Fitting a minibinder to an acyl dehydratase

The surface this binder covers on a Hoeflea acyl dehydratase has an exposed strand along one side, helices bearing aromatic and aliphatic side chains next to it, and a polar loop beyond. All structures and binding outcomes here are computed predictions, with no assay behind them.

Target sequence: MKIELSATWTPSQQEFDLFARISGDDNPIHVDPDFSARTAFGRTVSHGMLIYTKLWGLLIASHPEIRQMGQTMMFPNPCYTGEPVELTVSGECPGTLSVRAARTADGAELLVGETEVA

Starting minibinder, 91 residues: MKIKIKSVKSRVVVSKGFPFPLKEPRDVVLFEVELDNGDIIVTPALLDPKDGRPALPRPDSPSYIYSEDDEKYYEVVTEEEAIKIIKERLK

Here is the predicted structure of the unmutated complex.
């Protein structure tokens, strides 16, 4: 089965806060604007796995029967609130899907990876 | 609240400029959590290298696993305990 999906997602601080609560990863770089203002980023950044959550959610919304079998992921650039992200999922099931998140404005990759599916 | 939780072995290869670079690739287990509104949250837990049990980040809990990359201790739990913890966080 060939898969080709895309969507646009604009990250919000509410989403960062919810992910921190569920995952237990409450590193202040994700949830504390004052702390993050003092970092090199200057503002809060998404957890990498929140980005993956959006990619997986896009896939499962179209194909709820598909199972994750394993993944590899890279997080080359930070993901900021209010900056739209193009999400893409393509490949074959069963097999390997390429997953990608890129900032719409400049094409900076926020997540690049592969997920094995059945 | 409807919660479907599945665990999947995964690997995080590189984190660059965000929030801190990983010193090395990390093997994790992913929990797939479906919220009442149909949204999916995929949340990681570390794998105990000794026996492959999940370990959740628990800053205020006694834990036997320390992660230098995020400077936190992780609590080693069973898969059933991990599910209970995630459900409690969602209430």
């Amino acid at each position: 089965m060939k898969i080709e999906l895309s969507a646009t997602w604009t990250p919000s601080q509410q989403e960062f806060d919810l992910f921190a609560r569920i995952s237990g990863d409450d590193n202040p770089i994700h949830v504390d604007p004052d702390f993050s203002a003092r970092t090199a980023f200057g503002r809060t950044v998404s957890h990498g796995m929140l980005i993956y959550t959006k990619l997986w959610g896009l896939l499962i919304a179209s194909h709820p029967e598909i199972r994750q079998m394993g993944q590899t992921m890279m997080f080359p650039n930070p993901c900021y609130t209010g900056e739209p992200v193009e999400l893409t999922v393509s490949g074959e099931c069963p097999g390997t899907l390429s997953v990608r998140a890129a900032r719409t404005a400049d094409g900076a990759e926020l997540l690049v990876g592969e997920t094995e599916v059945a | 609240m409807k919660i479907k939780i599945k665990s999947v072995k995964s690997r995080v290869v590189v984190s660059k400029g965000f929030p801190f670079p990983l010193k090395e690739p990390r093997d994790v287990v992913l929990f797939e959590v479906e919220l009442d509104n149909g949204d999916i949250i995929v949340t990681p837990a570390l794998l105990d290298p000794k026996d492959g049990r999940p370990a959740l980040p628990r800053p205020d809990s006694p834990s036997y696993i320390y992660s230098e990359d995020d400077e936190k201790y992780y609590e080693v739990v069973t898969e059933e305990e991990a599910i209970k913890i995630i459900k409690e966080r969602l209430k």

Each variant is compared with the parent sequence, the best design up to that point. Mutations are always in the binder, and target residues are marked as such.

1. How does P19Y with I41R and K72L stack up against the parent sequence? Pro19 grazes target Ile29 and Phe41, Ile41 packs against target Phe19, Ile22 and Thr53, and Lys72 forms a salt bridge with target Asp26. Prediction: roughly level, so the parent stays. The binder shifts, the salt bridge goes, and Arg41 sits near the like-charged target Lys54. New contacts elsewhere may offset these costs.

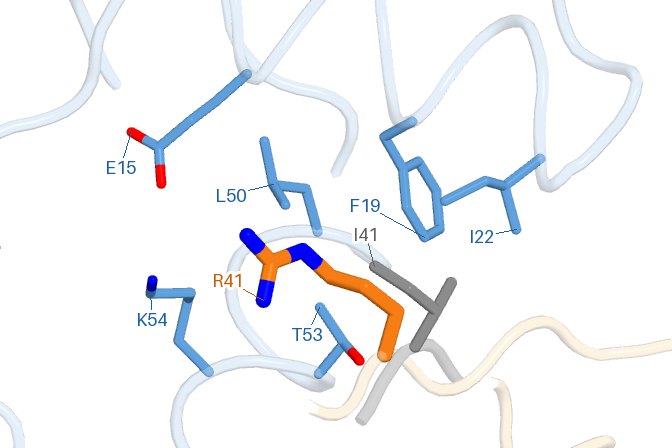
I41R beside target Phe19, Ile22, Thr53 and Lys54, with the old side chain gray, the new one orange and target residues blue. In every panel, a dashed line is a polar contact in that particular model; the text goes by what most predictions agree on, which may be fewer bonds.

2. How do R11G and P19V alter target recognition? Arg11 pairs its backbone with target Gln71 and Met73, while Pro19 makes only glancing contact. Prediction: recognition worsens, and no reliable pose emerges. Flexible glycine may destabilize the pairing strand, though the valine could also contribute.

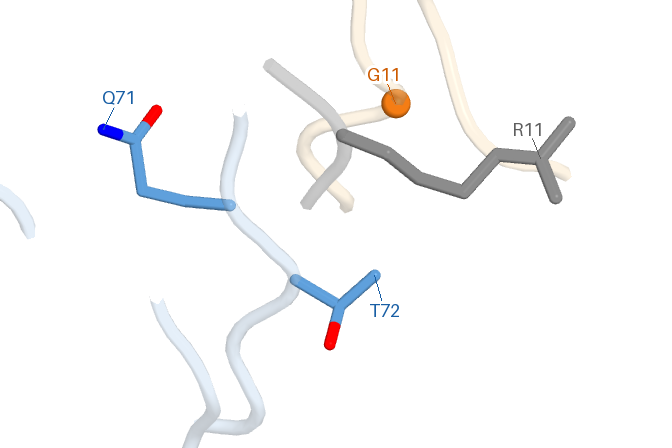
R11G near target Gln71 and Thr72, with the variant laid onto the parent's pose.

3. Does I41L sacrifice binding strength? Ile41, on the binder's third strand, rests against target Phe19, Ile22 and Thr53. Prediction: no, strength is about preserved, and the parent is kept. Leucine holds those contacts and adds target Leu18, suggesting that this greasy patch accepts either shape.

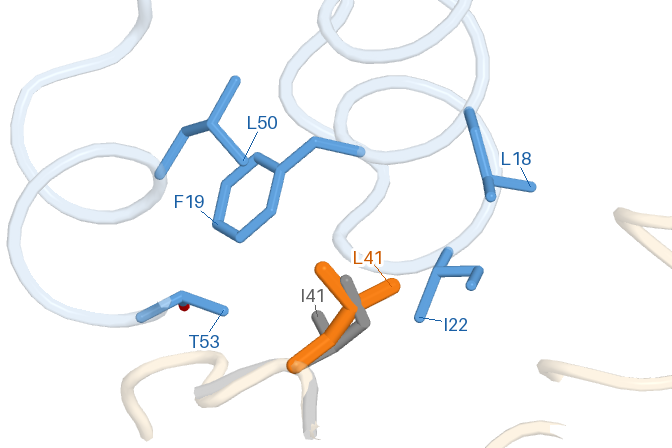
I41L among target Leu18, Phe19, Ile22 and Thr53.

4. Would K16S, E32K and R89E disrupt binding? Lys16 pairs its backbone with target Phe75, and Glu32 hydrogen-bonds to target Trp56 and Gln68. Arg89, in the binder's helix, hydrogen-bonds to target Arg21, Ile22 and Ser23. Prediction: yes, severely, leaving no credible pose. Reversing charges at hydrogen-bonding sites is a plausible cause, but no single mutation can be blamed.

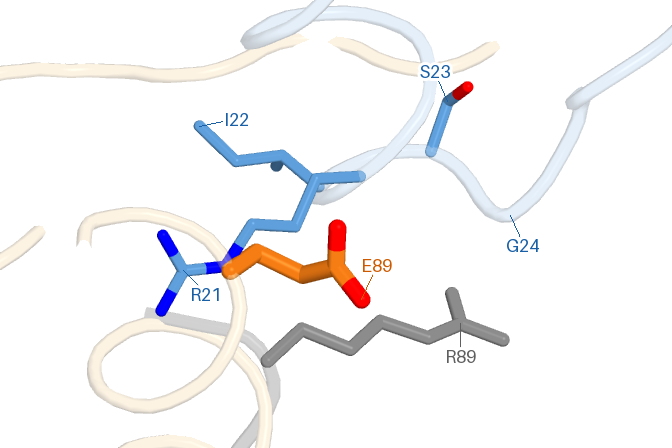
R89E near target Arg21, Ile22 and Ser23, with the variant superimposed on the parent's pose.

5. Do T43I and V76I improve complementarity? Thr43, on the third strand, touches target Ser23; Val76 has no lasting target contact. Prediction: yes, binding improves, and this becomes the parent sequence. The binder shifts, and Ile43 reaches target Phe19 and Ile22 as well as Ser23. Replacing a hydroxyl with hydrocarbon probably suits this nonpolar patch, although an indirect effect of Ile76, still out of contact, remains possible.

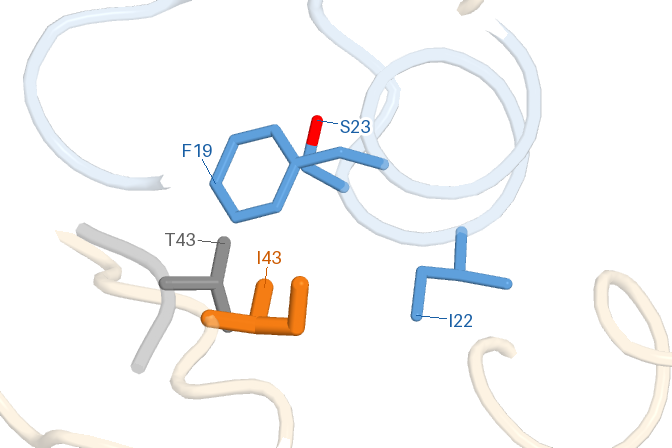
T43I against target Phe19, Ile22 and Ser23.

6. How does S10N compare with the new parent? Ser10, on the first strand, now hydrogen-bonds to target Gln68. Prediction: it falls behind. Asparagine leans on target Met69 instead, and binder Val42 loses its packing against target Thr53. The longer side chain may fit this arrangement of strands less well.

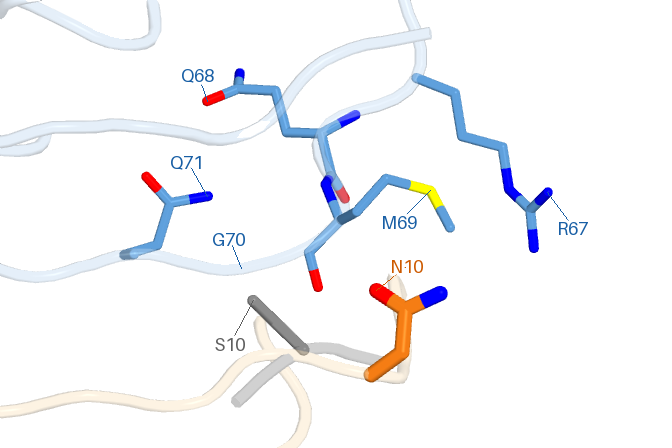
S10N beside target Gln68, Met69 and Gln71.

7. What does V42H do to recognition? Val42 packs against target Thr53 and Trp56, and its backbone hydrogen-bonds to that threonine. Prediction: recognition worsens. Histidine contacts target Tyr52 and Trp56 and bonds to target Gln68, but binder Ser10 loses its own bond to that glutamine, and some strand pairing goes. A bulky polar ring seems to fit here less well than compact valine.

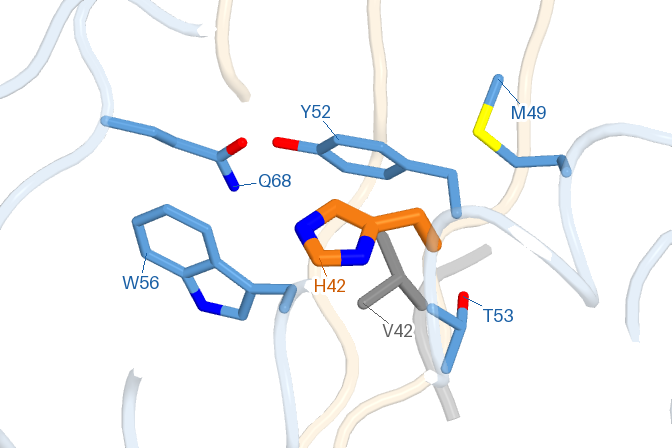
V42H among target Tyr52, Thr53, Trp56 and Gln68.

8. Do L56F and P57S cost binding strength? On the fourth strand, Leu56 brushes target Ser23 and Pro57 rests on target Gly24. Prediction: yes, strength drops. Ser57 adds a hydrogen bond to that glycine's backbone, while Phe56 only skims target Ile22. Lost packing elsewhere, including binder Ile40 against target Ile60, may outweigh the gain.

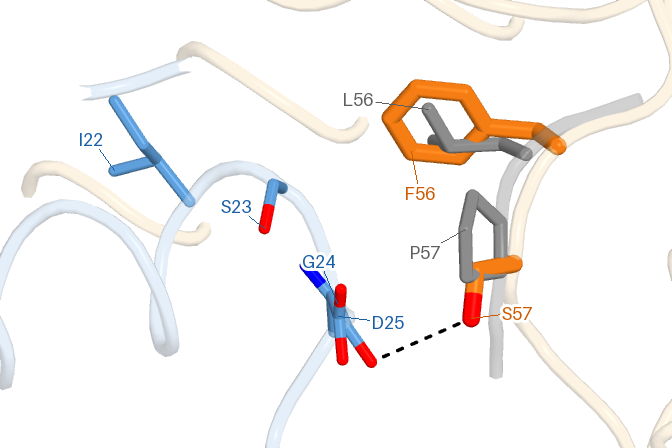
P57S and L56F near target Ile22, Ser23, Gly24 and Asp25.

9. Would K16I, D60I and S61I upset binding? Lys16 packs on target Met74 and pairs with the backbone of target Phe75. In a binder loop, Asp60 makes a backbone hydrogen bond with target Asp26 despite their like charges, and Ser61 lies just within reach of it. Prediction: yes, drastically, with no dependable pose. Isoleucines may distort this polar loop or disturb the strand; their effects cannot be separated.

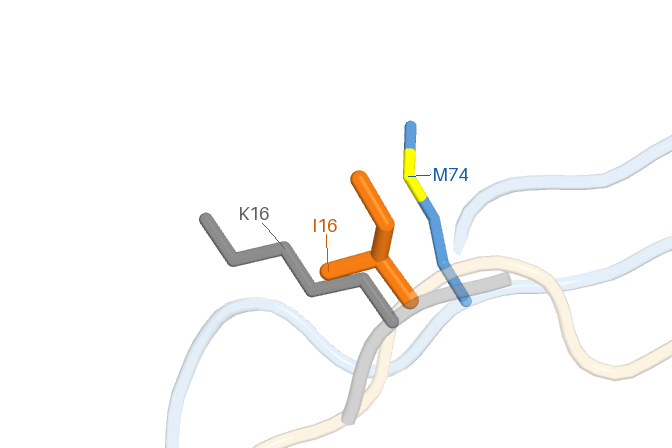
K16I beside target Met74.

10. Does V14S improve the fit? Val14, on the first strand, packs against target Phe75. Prediction: yes, binding improves, giving a new parent sequence. The strand slides along its partner: Ser14 pairs its backbone with target Met69 and Gln71, and binder Arg11 leaves backbone pairing with Gln71 to lie on target Trp56 and hydrogen-bond to target Gln68. The benefit probably comes from this new register, since serine's own bonds use its backbone.

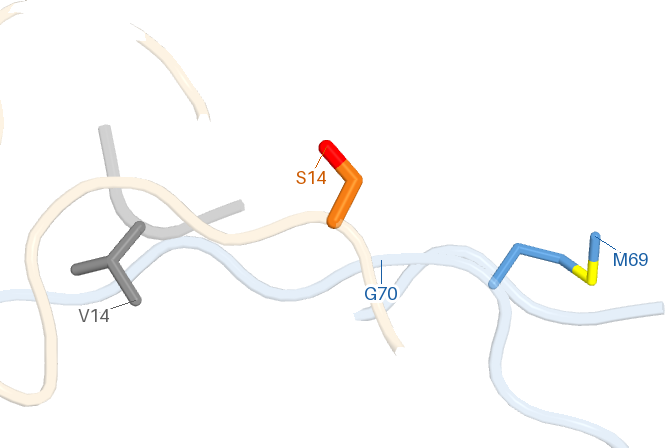
V14S near target Met69 and Gly70, with the old binder laid onto the new pose.

11. How do L30H and I41V measure up to this parent? Leu30, on the second strand, lightly touches target Tyr52 and Gln68, while Ile41 packs against target Phe19 and Ile22. Prediction: they fall behind. Val41 keeps those partners, and His30 packs on the tyrosine and bonds to the glutamine. The binder shifts, however, and Arg11 loses its hold on target Trp56 and Gln68, so histidine may be competing with it.

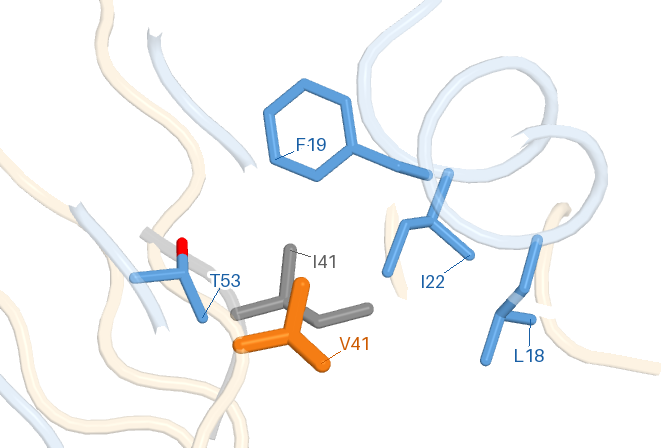
I41V beside target Leu18, Phe19, Ile22 and Thr53.

12. How do V33I, P44E and P57R change recognition? Val33 packs against target Ile22, Pro44 against target Met49, and Pro57 now just grazes target Ser23. Prediction: recognition improves, and all three mutations enter the parent sequence. Arg57 lies across target Gly24 and forms a salt bridge with target Asp25, Glu44 hydrogen-bonds to target Gln71, and Ile33 makes little contact. The new polar pairings are a likely explanation, though neither is tested alone.

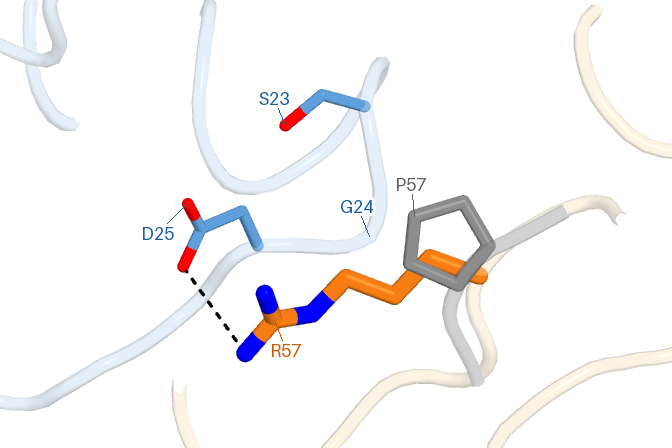
P57R alongside target Ser23, Gly24 and Asp25.

13. Do K16Y, E44L and P59K sacrifice strength? Lys16 now pairs with the backbone of target Gln71 and Met73 and packs on target Thr72. Glu44 bonds to that glutamine, and Pro59 skims target Gly24 and Asp26. Prediction: yes, binding weakens. Tyr16 retains only the Met73 pairing, Leu44 trades its hydrogen bond for packing on target Met49, and Lys59 hardly engages. Binder Arg11 also leaves target Trp56, suggesting that the strand has slipped.

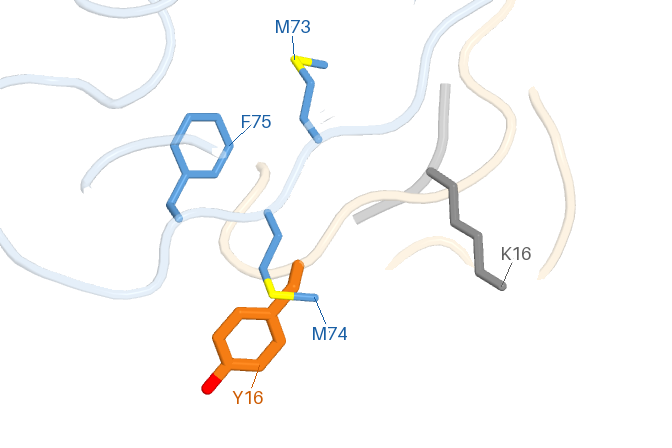
K16Y near target Met73, Met74 and Phe75, with the old binder placed on the new pose.

14. Would R11L, I43E and R57G disrupt binding? Arg11 engages target Trp56 and Gln68, Ile43 packs against target Phe19 and Ser23, and Arg57 bridges to target Asp25. Prediction: yes, by a large margin. Leu11 keeps the packing but not the hydrogen bond, Glu43 loses the phenylalanine, and Gly57 has no stable contact. Binder Ser14 also comes unpaired. These losses probably add up, and a charge beside the nonpolar patch may compound them.

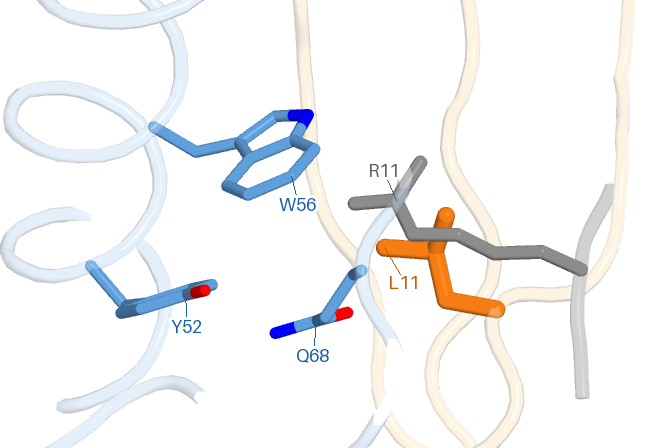
R11L beside target Tyr52, Trp56 and Gln68.

15. Do R11E, F18N and R89H improve complementarity? Arg11 lies on target Trp56, Phe18 reaches from a loop to target Met49, Met73 and Phe75, and Arg89 grips target Arg21, Ile22 and Ser23. Prediction: no, binding is much worse. Glu11 returns to backbone pairing with target Gln71 and Met73, Asn18 scarcely touches the phenylalanine, and His89 holds only the target arginine. A shifted strand and weakened contacts at separate sites plausibly combine.

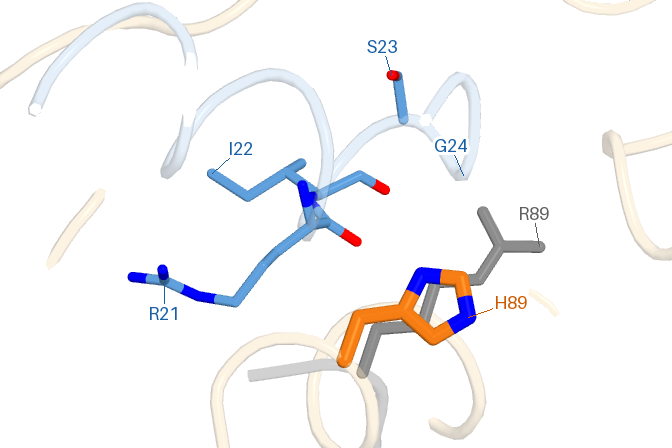
R89H beside target Arg21, Ile22 and Ser23.

16. Where does I40S stand against the parent sequence? Ile40, on the third strand, covers target Gly57 and Ile60. Prediction: behind it, so the parent stays. Serine merely brushes target Thr53, the binder shifts, and its Arg11 loses target Trp56 and Gln68. A large nonpolar side chain over the small glycine appears to help hold the pose.

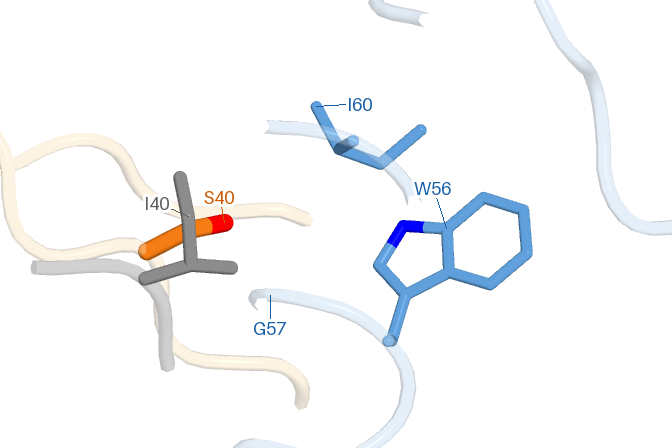
I40S near target Trp56, Gly57 and Ile60.

The best design overall is variant 12, which carries V14S, V33I, T43I, P44E, P57R and V76I. It has a confidently modelled interface and is predicted to bind far better than the start.

Final sequence: MKIKIKSVKSRVVSSKGFPFPLKEPRDVVLFEIELDNGDIIVIEALLDPKDGRPALRRPDSPSYIYSEDDEKYYEIVTEEEAIKIIKERLK

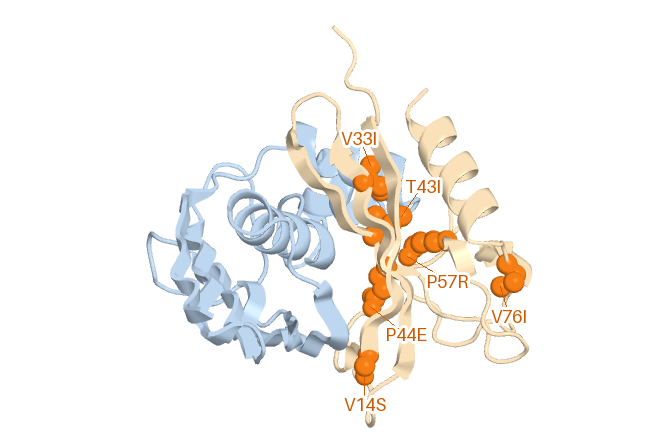
The final complex, with the target pale blue, the binder pale orange and side chains that differ from the start as orange spheres.

What does this target want? The predictions favor nonpolar side chains at binder positions 40 to 43, covering the target helices around Phe19, Ile22, Tyr52, Thr53, Trp56 and Ile60. That means isoleucine at 40 and 43, isoleucine or leucine at 41, and compact valine at 42. They also favor serine at 14, with Ser14 and Lys16 pairing along target Met69, Gln71 and Met73, and Arg11 lying on target Trp56.

With less certainty, because these positions change only in combinations, they favor binder Phe18 against target Met49, Met73 and Phe75, Glu32 at target Trp56, Glu44 at target Gln71, Arg57 at target Asp25, and Arg89 along target Arg21 to Ser23. The models argue against serine at 40, histidine at 42, combined charge reversals at 32 and 89, and new hydrogen bonds that come at the expense of established packing and strand pairing.